The target is a DUF4440 domain-containing protein from Adineta steineri.

Target sequence: MTSSLSSSELCAALPSTYETDKALLRSHPKPMEMTDDQAKAIVEAGNRIYLRQQYSRKFDEQFDECFTEDFRIYPETQEEPWIGRKKMREVAQSEYGDGTHYMTSIKVLEVHRAGDYLMEWSSYEENDSSRGYFAVLWRFDNGQWRRMRDICN

Starting minibinder: DDEDEEEEDEAKKRIFRLLINMLRADLEAIDDDDDDDDDDDDDEEREERRAEYEAELALLEEAMSDIMKR

In silico complex, binder last:
Amino acid sequence: MTSSLSSSELCAALPSTYETDKALLRSHPKPMEMTDDQAKAIVEAGNRIYLRQQYSRKFDEQFDECFTEDFRIYPETQEEPWIGRKKMREVAQSEYGDGTHYMTSIKVLEVHRAGDYLMEWSSYEENDSSRGYFAVLWRFDNGQWRRMRDICN
Amino acid sequence: DDEDEEEEDEAKKRIFRLLINMLRADLEAIDDDDDDDDDDDDDEEREERRAEYEAELALLEEAMSDIMKR
Repeated sequence: MTSSLSSSELCAALPSTYETDKALLRSHPKPMEMTDDQAKAIVEAGNRIYLRQQYSRKFDEQFDECFTEDFRIYPETQEEPWIGRKKMREVAQSEYGDGTHYMTSIKVLEVHRAGDYLMEWSSYEENDSSRGYFAVLWRFDNGQWRRMRDICN
Repeated sequence: DDEDEEEEDEAKKRIFRLLINMLRADLEAIDDDDDDDDDDDDDEEREERRAEYEAELALLEEAMSDIMKR
């Protein structure tokens, strides 16, 4: 078992905060009243949920809820974006489904507030020691904060 | 360390510029995209998508201007 961990082993490494994190994603402070700490907490909650979904390897409707319906991700190495929840589910299954590849950490470095949007700047690391950065645009959409645009390297 | 901070800053400027450029390209593609054979509803839907992308770009560019000034 050179680089594969079971879903249970990976999920056990995450904090037991799922219900609190879901509540944060559903919170909608008014833009003028949202603090920097609240914005960061929302994004961090979303990233913990995303990691839990990735570690479970169950890329279903609950995973789809991490994204807007018109979500686009722009991988720096691709000429065209990956578009939509269904495509993202397929990519996640292909990248993470057999458990040999997974993210070990996401660190939120900055969150900028712009009206009803949050702009995340974060770093990540994977189990093969790959490291990189990404930017994500978030919007409050149909009752919760969701990712709508993502560029990573 | 100073080298790590410079590497992060360069990656940040590159990635945010890419995001803006790709959203602009998506906006321009709306004009070139002939999605299907629907009638007048296609034109209204296309204009709604354009207005949404323009609003997203405007907010993104405002949010990013402070980042680029640092």

Every structure and outcome here reflects a computer's prediction of the interface, not a laboratory measurement.

The first design mutates the binder's second helix with L60F, at a leucine that rests against target M119. I'd call L60F neutral for predicted binding. The ring reaches target A114 and L137 as well as M119, but binder E56 loses its salt bridge to target R149, so gains and losses may cancel. The starting design remains the current lead.

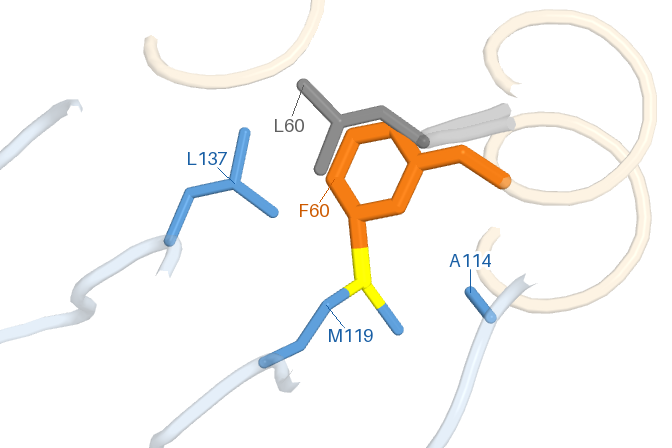
L60F near target A114, M119 and L137, with the old side chain gray, the new one orange and target residues blue. Each close-up shows one of several predicted models, with close polar atoms joined by dashes; only those that persist from model to model count as bonds in the text.

Next come F16L and L19A in the first helix, where F16 lies against target M119, W121 and A135, and L19 against target I151. The predicted outcome is a loss of binding. The model cannot place this binder reliably. Shrinking both side chains probably removes hydrophobic packing, though their effects cannot be separated.

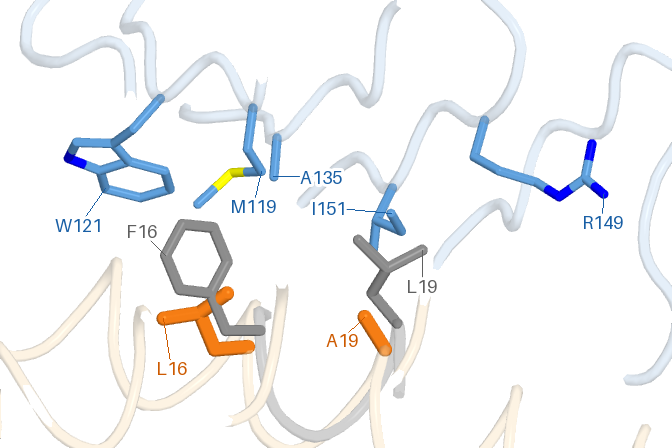
F16L and L19A with target M119, W121, A135, R149 and I151.

Another design pairs E8W with D26F. Binder E8 hydrogen-bonds to target W121 and touches Y133, while binder D26 forms a salt bridge with target R72 and a hydrogen bond with Y74. Predicted engagement of the target is greatly reduced, and no dependable pose emerges. Trading polar partners for bulky rings may be costly, but either mutation could be responsible.

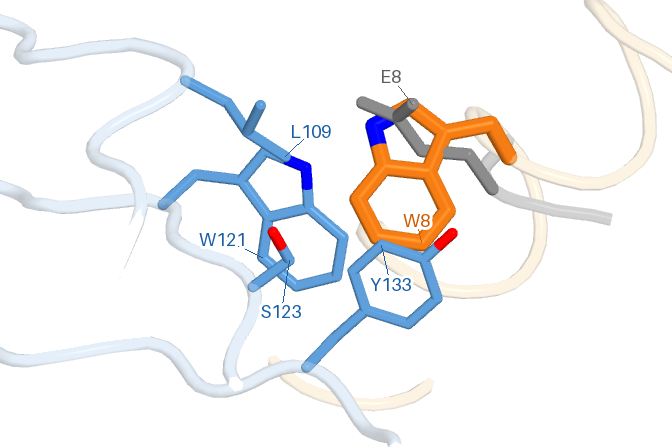
E8W, overlaid on the earlier pose, with target L109, W121, S123 and Y133.

F16R changes only the ring that meets target M119, W121 and A135. Relative to the current lead, it makes the predicted interaction weaker. The binder's placement is uncertain, but this largely nonpolar patch presumably suits an aromatic ring better than a charge.

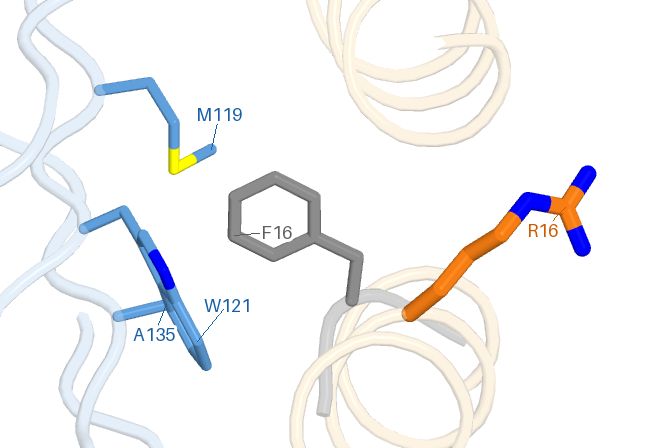
F16R with target M119, W121 and A135.

E8Q and K12L alter two binder residues that touch target W121. E8 sits near the similarly charged target E110, with which K12 forms a salt bridge. This variant is predicted to be a weaker binder than the current lead. Without a trustworthy pose or single mutants, the cause remains open.

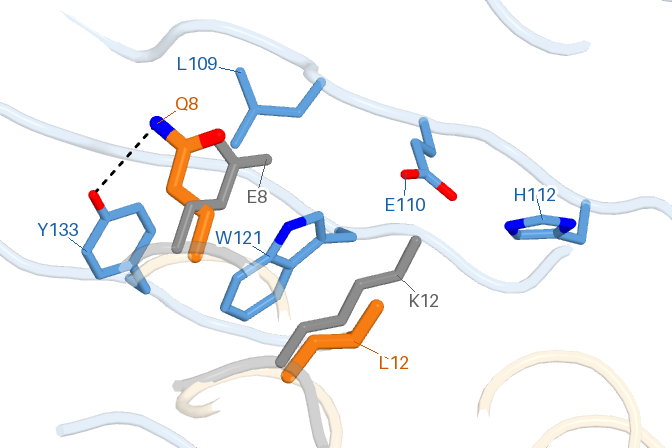
E8Q and K12L with target L109, E110, H112, W121 and Y133.

L59A trims a second-helix leucine that leans on target Y117. In the model, it seems favorable to binding. The alanine keeps Y117 and adds target A114, while binder R70 gains a salt bridge to target E110. A smaller side chain may let the helix settle closer. This design becomes the current lead.

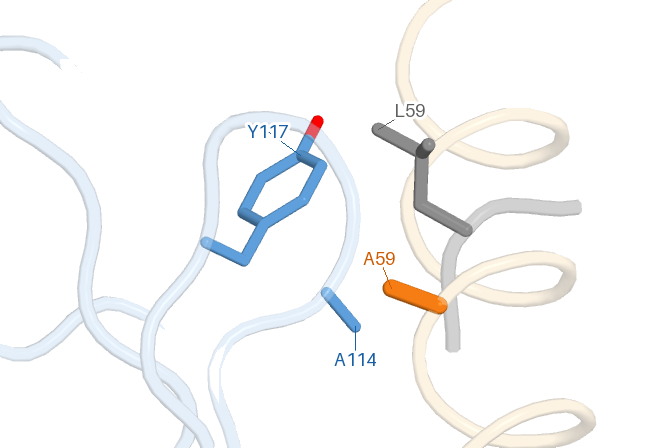
L59A with target A114 and Y117.

L19T replaces a leucine that now touches target Y74 and I151. I'd call it a heavy loser for predicted binding. Threonine retains only I151, and binder L18, M22 and L23 lose contacts too. A short, polar side chain apparently cannot support this hydrophobic stretch.

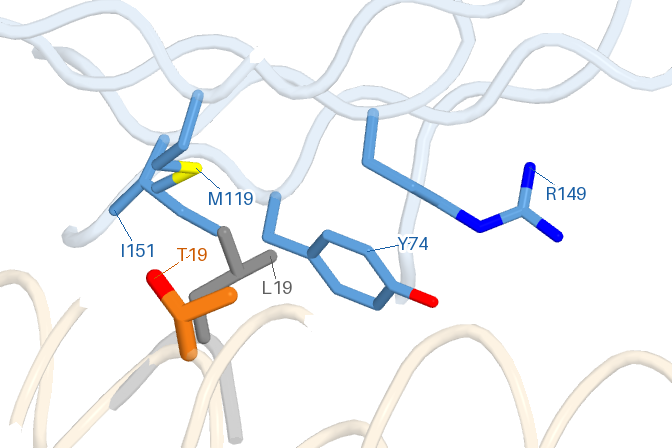
L19T with target Y74, M119, R149 and I151.

A55M lengthens a second-helix residue that rests on target Y117. The computed outcome is no real change in binding. Methionine only grazes the tyrosine, so its extra length seems to go unused, and the current lead stands.

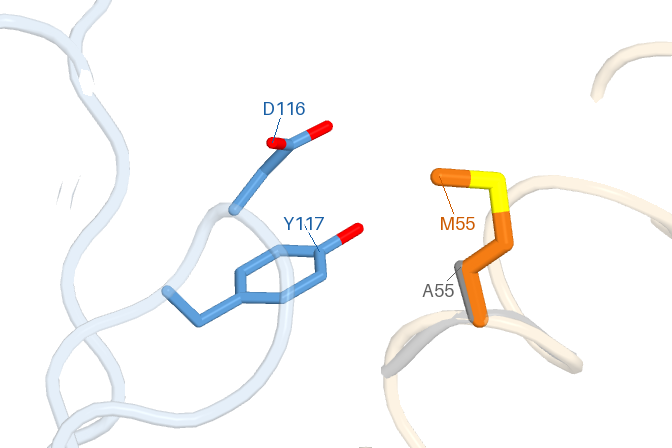
A55M with target D116 and Y117.

A11L enlarges a first-helix alanine that touches target Y133. Modelled engagement of the target improves. Leucine keeps Y133 and reaches target W121 and N153, probably filling space beside the two aromatic rings, although binder E8 and I15 give up some contacts. A11L joins L59A in the current lead.

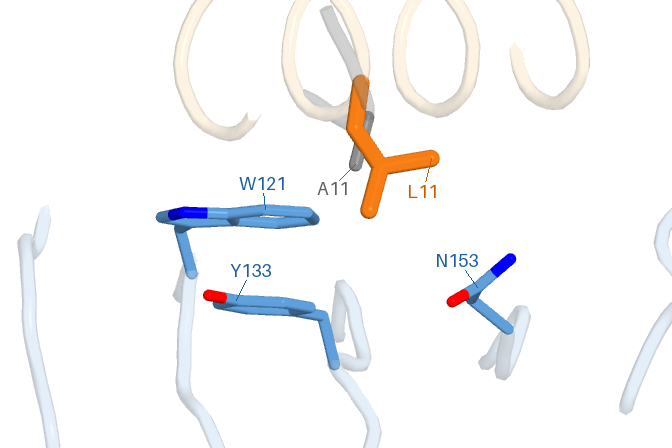
A11L with target W121, Y133 and N153.

I15T puts a hydroxyl where binder isoleucine meets target W121 and I151. Relative to the current lead, the predicted interaction is neither stronger nor weaker. Threonine keeps both contacts and hydrogen-bonds to target N153, perhaps offsetting its smaller nonpolar surface. The mutation is not kept.

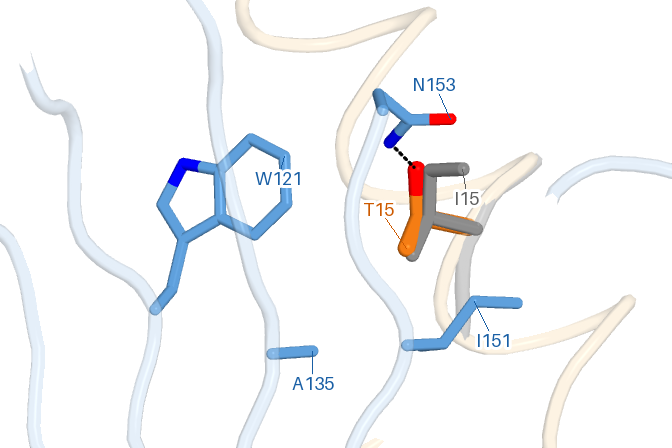
I15T with target W121, A135, I151 and N153.

E56D shortens a second-helix glutamate that lies along target Y117, L137 and M148 and forms a salt bridge with R149. This variant is predicted to be a much weaker binder. The pose shifts, and aspartate hydrogen-bonds to Y117 but loses the other three partners and sits near the negatively charged target D116. The charge is unchanged, which suggests that reach matters.

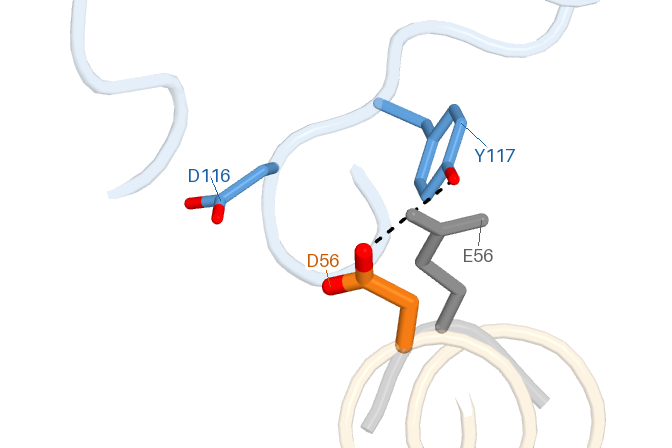
E56D with target D116 and Y117, the old binder overlaid on the new pose.

The next design combines E8D and A55L. Binder E8 hydrogen-bonds to target W121 and touches Y133, while A55 meets target Y117. Together, the mutations seem inconsequential for predicted binding. D8 hydrogen-bonds to Y133 instead, and L55 still touches Y117. Both positions appear to have some latitude, and neither change is carried forward.

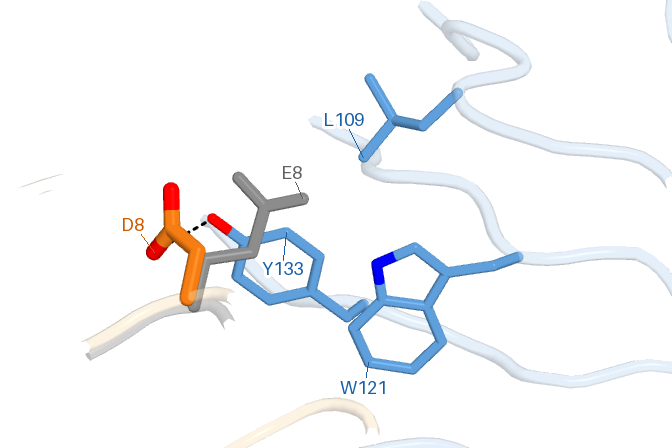
E8D with target L109, W121 and Y133.

L19I swaps the leucine against target Y74 and I151 for its isomer. I'd call L19I a loser for predicted binding, by a wide margin. The pose moves: isoleucine touches target M119, A135, R149 and I151 but leaves Y74, and binder D26 loses its hydrogen bond to that tyrosine. Like threonine, isoleucine branches close to the backbone, so leucine's shape probably matters beyond its hydrophobicity.

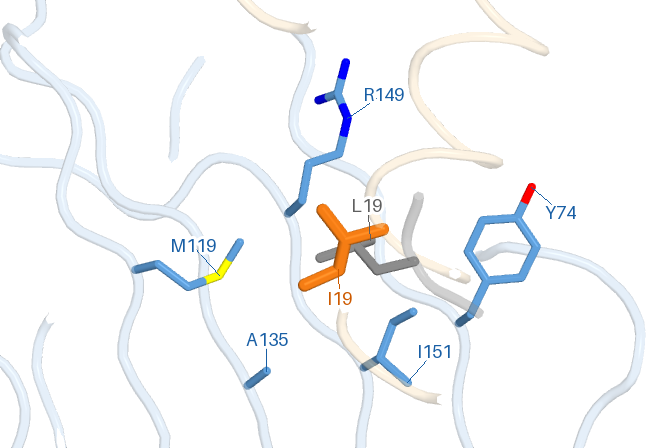
L19I with target Y74, M119, A135, R149 and I151.

K12M and A63V change one position in each helix. Binder K12 touches target W121 and forms a salt bridge with E110, while A63 contacts target H112 and M119. The predicted outcome is a gain in binding. Methionine lies against E110 and W121 without the salt bridge, valine keeps H112, and binder I67 now reaches H112 too. Better nonpolar packing may explain this, though neither mutation can be credited alone. Both enter the current lead.

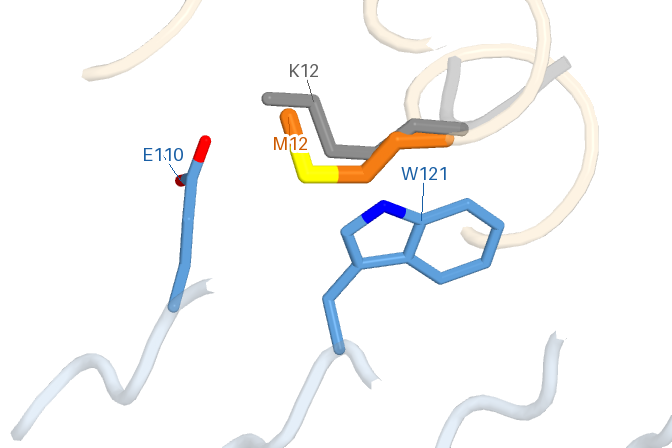
K12M with target E110 and W121.

E56Q removes the charge from the binder glutamate that spans target Y117, L137 and M148 and pairs with R149. Predicted engagement is comparable to that of the current lead, which stays. Glutamine preserves the packing and hydrogen-bonds to R149. Taken with E56D, this suggests that length and a polar tip matter more than charge.

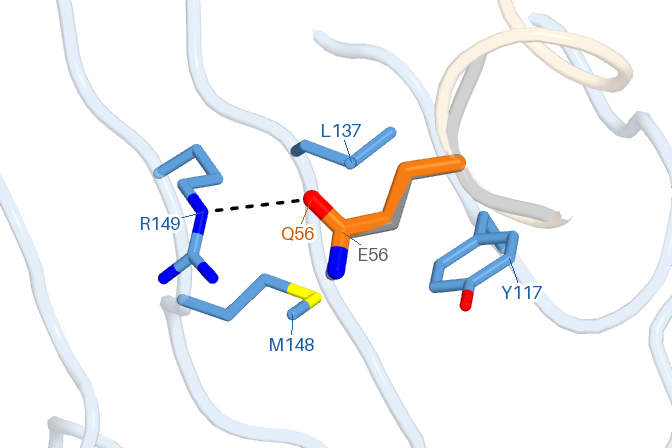
E56Q with target Y117, L137, M148 and R149.

L18R replaces a first-helix leucine that only brushes target E76 and I151. Relative to the current lead, the modelled interaction is about as strong. Arginine lies against both and hydrogen-bonds to the backbone of target P75. The new contacts do not explain the unchanged result, and the mutation is not kept.

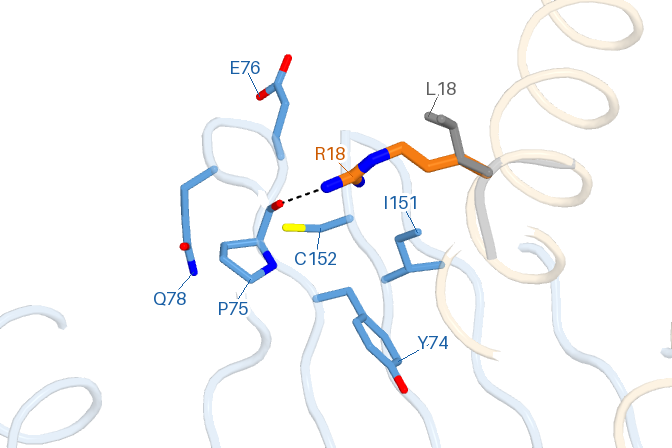
L18R with target Y74, P75, E76, Q78, I151 and C152.

The best design overall carries A11L, K12M, L59A and A63V. It has a confidently modelled interface and is predicted to bind far better than the starting design.

Final sequence: DDEDEEEEDELMKRIFRLLINMLRADLEAIDDDDDDDDDDDDDEEREERRAEYEAELAALEEVMSDIMKR

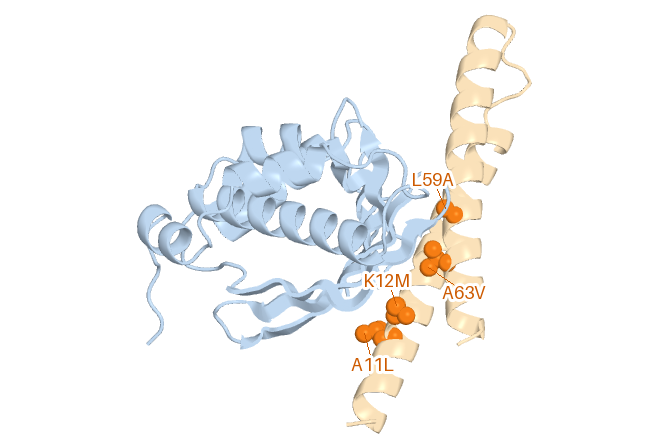
The final complex, with the target pale blue, the binder pale orange and side chains that differ from the start as orange spheres.

The predictions favor two helices laying well-fitted nonpolar side chains across the target's strands. On the binder's first helix, they favor leucine at 11 beside target W121 and Y133, phenylalanine at 16 over target M119, W121 and A135, and leucine at 19 against target Y74 and I151. Binder D26 contributes polar contacts to target R72 and Y74, though it is never tested alone.

On the second helix, position 56 appears to need a long side chain with a polar tip that reaches target R149, while a small residue suits 59, beside target A114 and Y117. Binder M12 and V63 are favored as a pair, against target W121 and H112 respectively. Positions 15, 18, 55 and 60 tolerate the substitutions tried, without predicted benefit. The changes to avoid, according to the model, are a positive charge at 16, threonine or isoleucine at 19, a shortened side chain at 56, and bulky aromatics at 8 and 26 together.